Antibody Fv design against a DUF924 domain-containing protein

Target, a DUF924 domain-containing protein from Gammaproteobacteria (possibly a single domain of it): MILLDQFTRNIHRNTPKSFAGDAQALALALQAVDSGADRQLPEVARVFMYLPLEHAEDPAMQQRSVAAFEALLESTTDAELRDYLAGTLDYAHRHQAVIARFCRFPHRNHILGRASTAEEAEYLAQPGSGF

Starting Fv, numbered sequentially along VH and along VL: VH: EVQLVESGGGVVQPGRSLRLSCAASGFDFSTYSLHWVRQAPGRGLEWVAVILPRSTVTHYVDSVKGRFTISRDNSKNTLYLQMNSLRAEDTAVYFCASTDPLRRNTLDYWGQGTLVTVSS VL: DIQMTQSPSSLSASVGDRVTITCRASQSIDDDLNWYQQKPGKAPNLLIFAASSLQSGVPSRFSGSGSGTEFTLTISSLQPEDFAAYYCLQYINFRGTFGQGTRLEIK

Modelled complex:
């Protein structure tokens, strides 16, 4: 499948930390989800396909991210794989909460040249604020 | 001010059922994971169950699987624990607790607890 | 599942003493370790999260350290109000496990 091959190549070129601002990866993820092509992938590959949604500074994309990771977990029966996927769903919920609170990811502010607000600076002082 | 208030505890016979409630206020309930934790008299704390913000993901300690059901109603800011087939070893104070999604893997807020006694 | 082994189970100490409580995880939990204080008849209160981060409002005589499988809670100069039970908790992958607790008695 050509779409599947494109996603596989994009996953290998982009790490989760480097997906910020990758509009091509986001567009491919949306196409796969909207068409149902993501459901043809093995579970781990689906996790990587959904990362552009999780990394988007957009509440609508965050909602789609959580829904995608939840559906993936719910469709999986292997106990060890379900443990892994529960962790990926937890990260999706945490990303969504950050966007709901700040409308952006504060840990990116420095590298993007964005001034942090006082509330964002307080958040950034916590362990794990960069994921 | 964050508040978690448990209710529904009481004395019941073994094999009977009881439903606990936890009313929450002072935070965005719908975005928090929620927990039940219990403590038998004179004993330590035991984690019992969790439910994620969407009610489709739950986990339980092995000793209560198949007997207890955790649930939530986000429109009422209320957490529930349905306890079926109660046993003497289920006797405990039951606390509800919450996890702030902005803080990793922590039970941040706790209620005061409600006592469940299972005895003949 | 991850087992948490806490020691000692009870401890008597005098005001001003330094006390240390330990927790051991059966497998690595990185820094996802929490410490709670519970006074008689009360709900637990968070002291330390992420192994070493002090919760707001907790006195600086409390500190936490460790990562991986070995963790400690230290009270640098014990005060009368520190009489309580202390518990460690790990909560990863939506499954929580408490240590069995330490009862701290002040003499």

All structures and binding outcomes described here were computed, and none was measured in an experiment.

1. VL F94->Y was predicted to be deleterious. In the starting design, this CDR-L3 phenylalanine lay against helical residues A86 and D90 of the target. Tyrosine adds only a hydroxyl, yet the variant could not be placed on the target with confidence. The ring may have occupied a spot with little tolerance for a longer, more polar tip. The starting design remained the parent sequence.

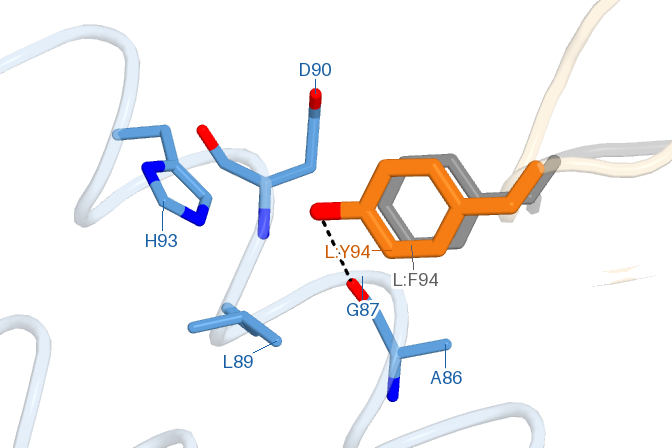
VL F94->Y near target A86, G87, L89, D90 and H93, with the old side chain in gray, the new one in orange and target residues in blue. In every panel, a dashed line is a polar contact in that particular model; the discussion ignores those that don't recur across predictions.

2. VH R103->N, in CDR-H3, was predicted to be deleterious and was not kept. The arginine had only grazed Q126 in a target loop, but replacing it with a short, neutral amide left no reliable model of the complex. So marginal a contact did not explain the result.

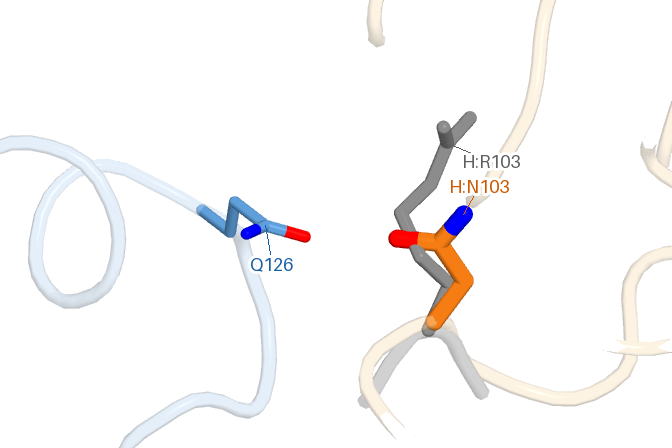
VH R103->N near target Q126, with the variant superimposed on the earlier design's pose.

3. For VH P101->L, the prediction was strongly deleterious. This CDR-H3 proline had rested on target A97, and the leucine variant had no dependable binding pose. Leucine is also nonpolar, but it is larger and lacks the ring that restrains the backbone, so the loop may have depended on proline's compactness or rigidity. The parent sequence was unchanged.

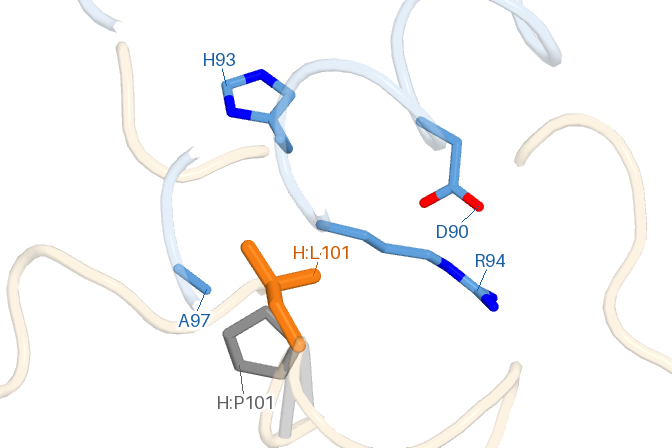
VH P101->L beside target D90, H93, R94 and A97.

4. VH R104->Y was predicted to be beneficial. The CDR-H3 arginine had sat close to target R94, putting like charges side by side, whereas the tyrosine packed against that residue. The gain plausibly came from removing the repulsion and supplying a neutral ring, which can lie along an arginine side chain. This variant became the parent sequence.

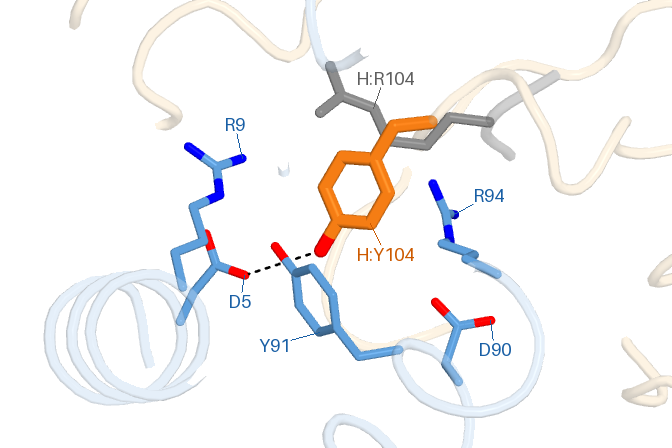
VH R104->Y among target D5, R9, D90, Y91 and R94.

5. The combination VH R54->Y + VL F94->N was predicted to be strongly deleterious. In the parent sequence, VH R54 of CDR-H2 formed a salt bridge with target E70 and leaned on target H93, while VL F94 covered target A86, G87 and D90. The variant gave no trustworthy pose. Losing the charge pair, shrinking a nonpolar ring to a polar amide, or both could have been responsible. Neither change was retained.

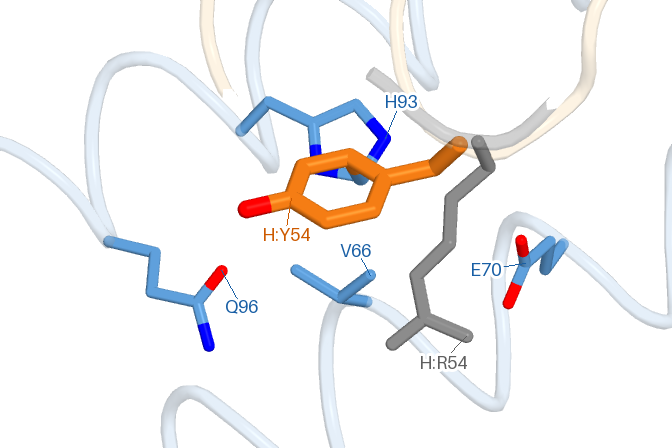
The VH R54->Y change with target V66, E70, H93 and Q96.

6. VL D30->N was predicted to be neutral. The CDR-L1 aspartate had formed a salt bridge with target R9, and the similarly sized but uncharged asparagine made no consistent contact with the target. The bridge therefore seemed to contribute little, perhaps because exposed charges can be satisfied almost as well by water. The parent sequence kept its aspartate.

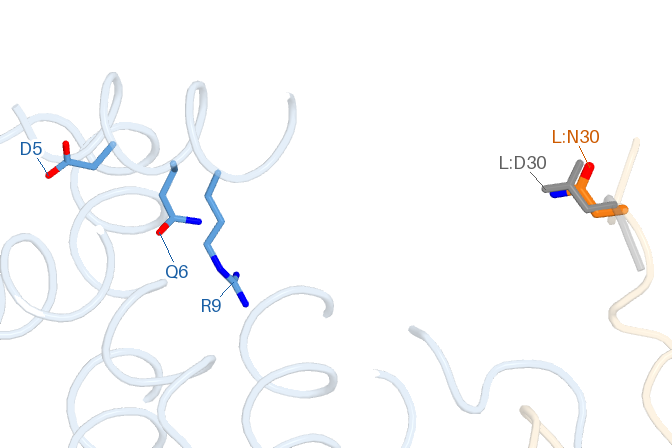
VL D30->N near target D5, Q6 and R9.

7. A strongly deleterious effect was predicted for VH L102->S. This CDR-H3 leucine had nestled against target A97, V98, R101 and Y123. Serine touched target A100 instead, and the Fv adopted a different pose. A small polar side chain presumably could not cover this largely nonpolar patch, which suggested that the leucine had helped anchor the Fv. The change was discarded.

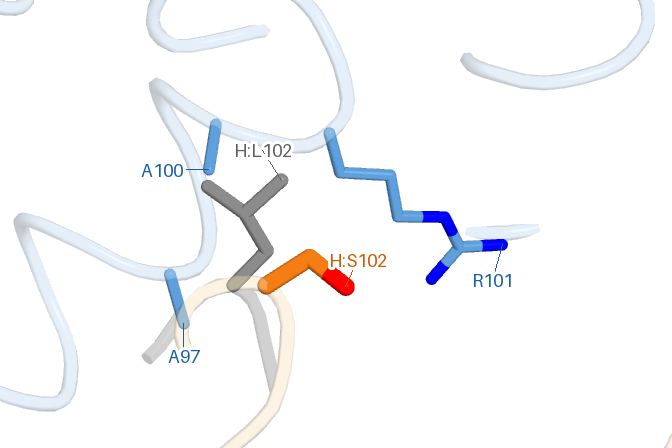
VH L102->S with target A97, A100 and R101, the old binder superimposed on the new pose.

8. VH R103->F was predicted to be strongly deleterious and was dropped. In the parent sequence, VH R103 made a backbone hydrogen bond to target R94, and with phenylalanine there the complex could not be modelled with confidence. A backbone bond does not in itself call for arginine, so the contact offered little explanation. Since asparagine had also fared poorly, the arginine's charge or its influence on loop shape may have mattered.

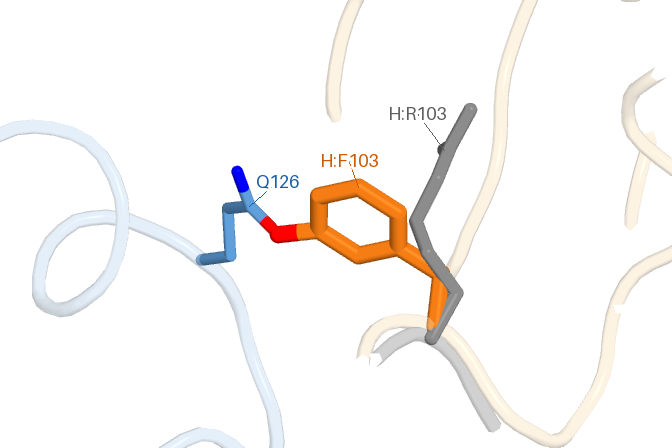
VH R103->F near target Q126.

9. VH V57->W, in CDR-H2, was predicted to be beneficial. Valine had touched target A86, and tryptophan kept that contact while reaching target L73 and R82. The pose shifted, bringing VH T56 against target E70 and giving VH P101 a backbone hydrogen bond to target R94. The broad indole probably covered more of this nonpolar helical surface, although the repositioning may have supplied part of the gain. The change was carried into the parent sequence.

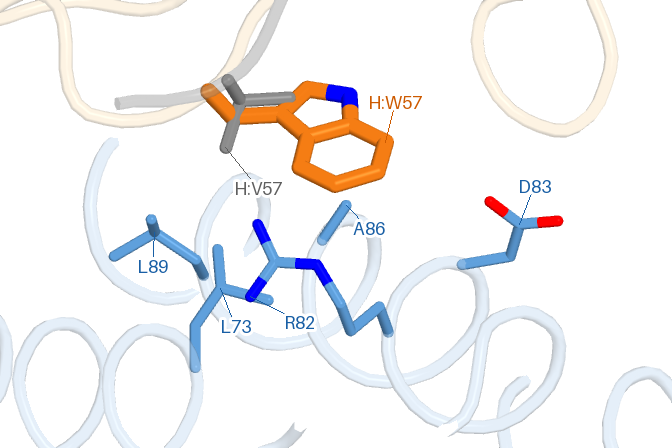
VH V57->W against target L73, R82, D83, A86 and L89.

10. The framework change VL F49->M was predicted to be beneficial and also joined the parent sequence. Both the old and the new side chain packed against P127 in a target loop, so the contacts alone did not account for the improvement. Flexible methionine may have fitted around the proline more comfortably than a rigid ring, while keeping the contact nonpolar.

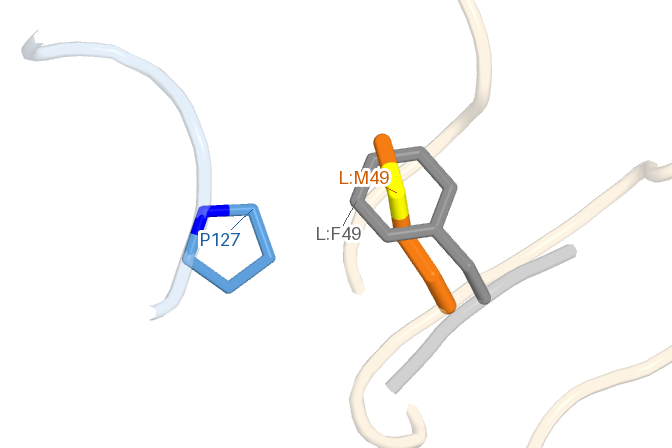
VL F49->M beside target P127.

11. Together, VH W57->Q + VH R103->L were predicted to be strongly deleterious. The tryptophan had lain on target L73 and A86, while the arginine made its backbone hydrogen bond to target R94 and packed against target Q126. No convincing pose emerged for the variant. Glutamine gave up the broad nonpolar face at VH 57, and earlier replacements of VH R103 had been unfavorable on their own, so either change could have done the damage. Both were rejected.

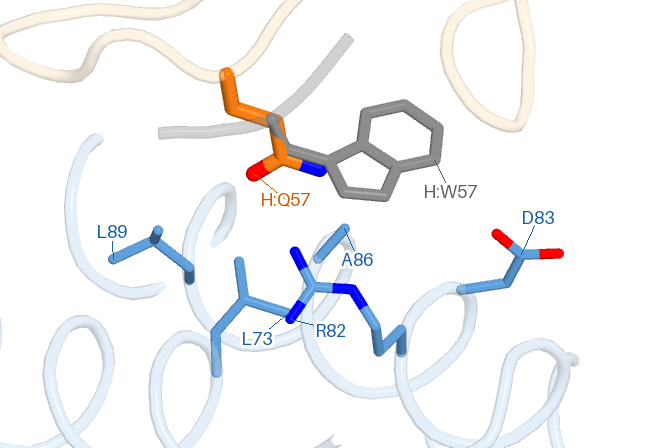
The VH W57->Q change with target L73, R82, D83, A86 and L89.

12. VH P101->V + VL F94->Y was predicted to be strongly deleterious, leaving the parent sequence as it was. The proline had packed on target R94 and A97, with a backbone hydrogen bond to the former, and the phenylalanine had covered target A86, G87 and D90. The variant's placement on the target was uncertain. The outcome echoed variants 1 and 3, but could not be assigned to either change.

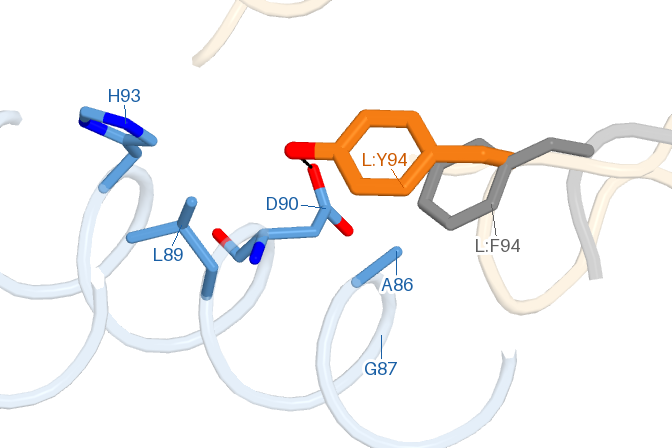
The VL F94->Y change with target A86, G87, L89, D90 and H93.

13. VL F94->Y, made alone on the current parent sequence, was predicted to be deleterious. The tyrosine hydrogen-bonded to target D90 and still packed against it, but lost phenylalanine's contacts with target A86 and G87. Elsewhere, the backbone hydrogen bond from VH P101 and the packing of VH N105, both with target R94, disappeared. The new polar bond apparently did not make up for the poorer fit, and the change was not adopted.

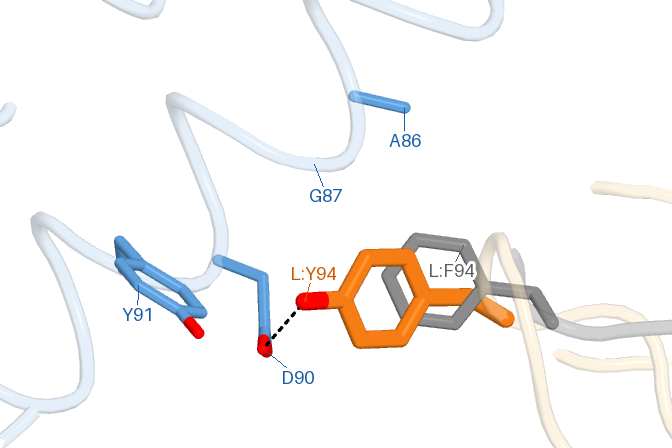
VL F94->Y beside target A86, G87, D90 and Y91.

14. VH N105->W + VL F94->L was predicted to be beneficial and became the parent sequence. The CDR-H3 asparagine had hydrogen-bonded to and packed on target R94. Tryptophan instead hydrogen-bonded to target D90 and spread across target Y91, R94 and G128, a setting suited to a large ring bearing an NH donor. The leucine kept phenylalanine's contacts with target A86 and D90 but not G87, and VH P101 lost its backbone hydrogen bond to target R94. The wider reach of tryptophan was a plausible source of the gain, but neither change was tested alone.

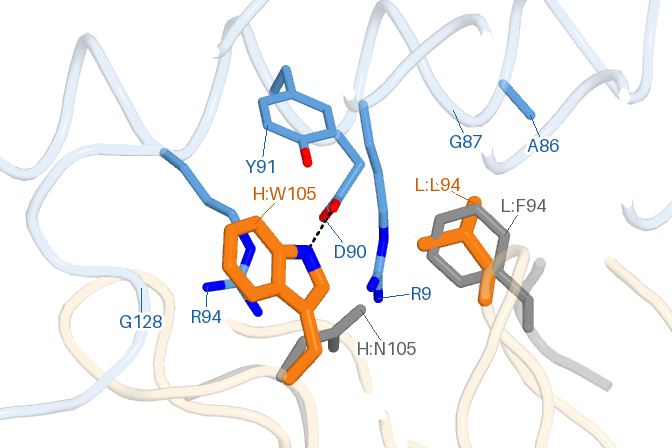
VH N105->W + VL F94->L among target R9, A86, G87, D90, Y91, R94 and G128.

Variant 14 was the best design overall, with a confidently modelled interface and a large predicted improvement over the start. It carried VH V57->W + VH R104->Y + VH N105->W + VL F49->M + VL F94->L.

Final sequence: VH: EVQLVESGGGVVQPGRSLRLSCAASGFDFSTYSLHWVRQAPGRGLEWVAVILPRSTWTHYVDSVKGRFTISRDNSKNTLYLQMNSLRAEDTAVYFCASTDPLRYWTLDYWGQGTLVTVSS VL: DIQMTQSPSSLSASVGDRVTITCRASQSIDDDLNWYQQKPGKAPNLLIMAASSLQSGVPSRFSGSGSGTEFTLTISSLQPEDFAAYYCLQYINLRGTFGQGTRLEIK

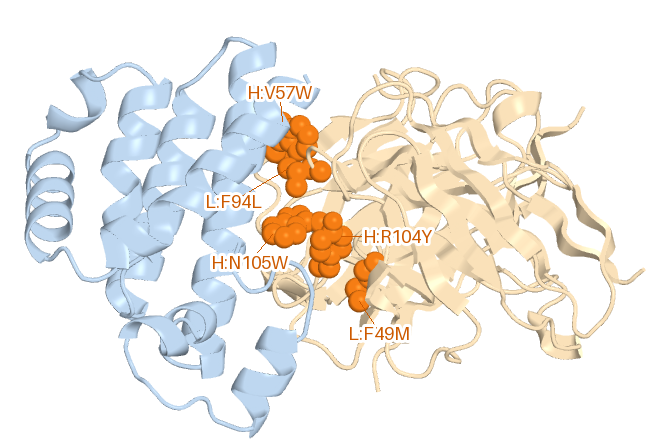
The whole final complex, with the target in pale blue, the binder in pale orange and side chains that differ from the start as orange spheres.

The predictions favored a binder that covered the target's helical surface from A86 to R101 with mostly nonpolar side chains. In CDR-H3, that meant proline at VH 101 against target R94 and A97, and leucine at VH 102 on target A97, V98 and R101. Arginine was preferred at VH 103, for unclear reasons. Neutral tyrosine outperformed arginine at VH 104, first lying on target R94 and, in the final model, on target P127. Tryptophan suited VH 57, over target L73 and A86, and methionine suited VL 49, against target P127. Tryptophan at VH 105, bonded to target D90, and leucine at VL 94, over target A86 and D90, were favored as a pair.

The final model also had salt bridges from VH R54 to target E70, VL D32 to target R9 and VL R95 to target D83. None was tested in isolation, and the neutral result at VL D30 showed that such a bridge could be dispensable. The predictions argued against a positive charge at VH 104 near target R94, a small polar residue at VH 102, tyrosine at VL 94, and the replacements tried for VH P101 and VH R103.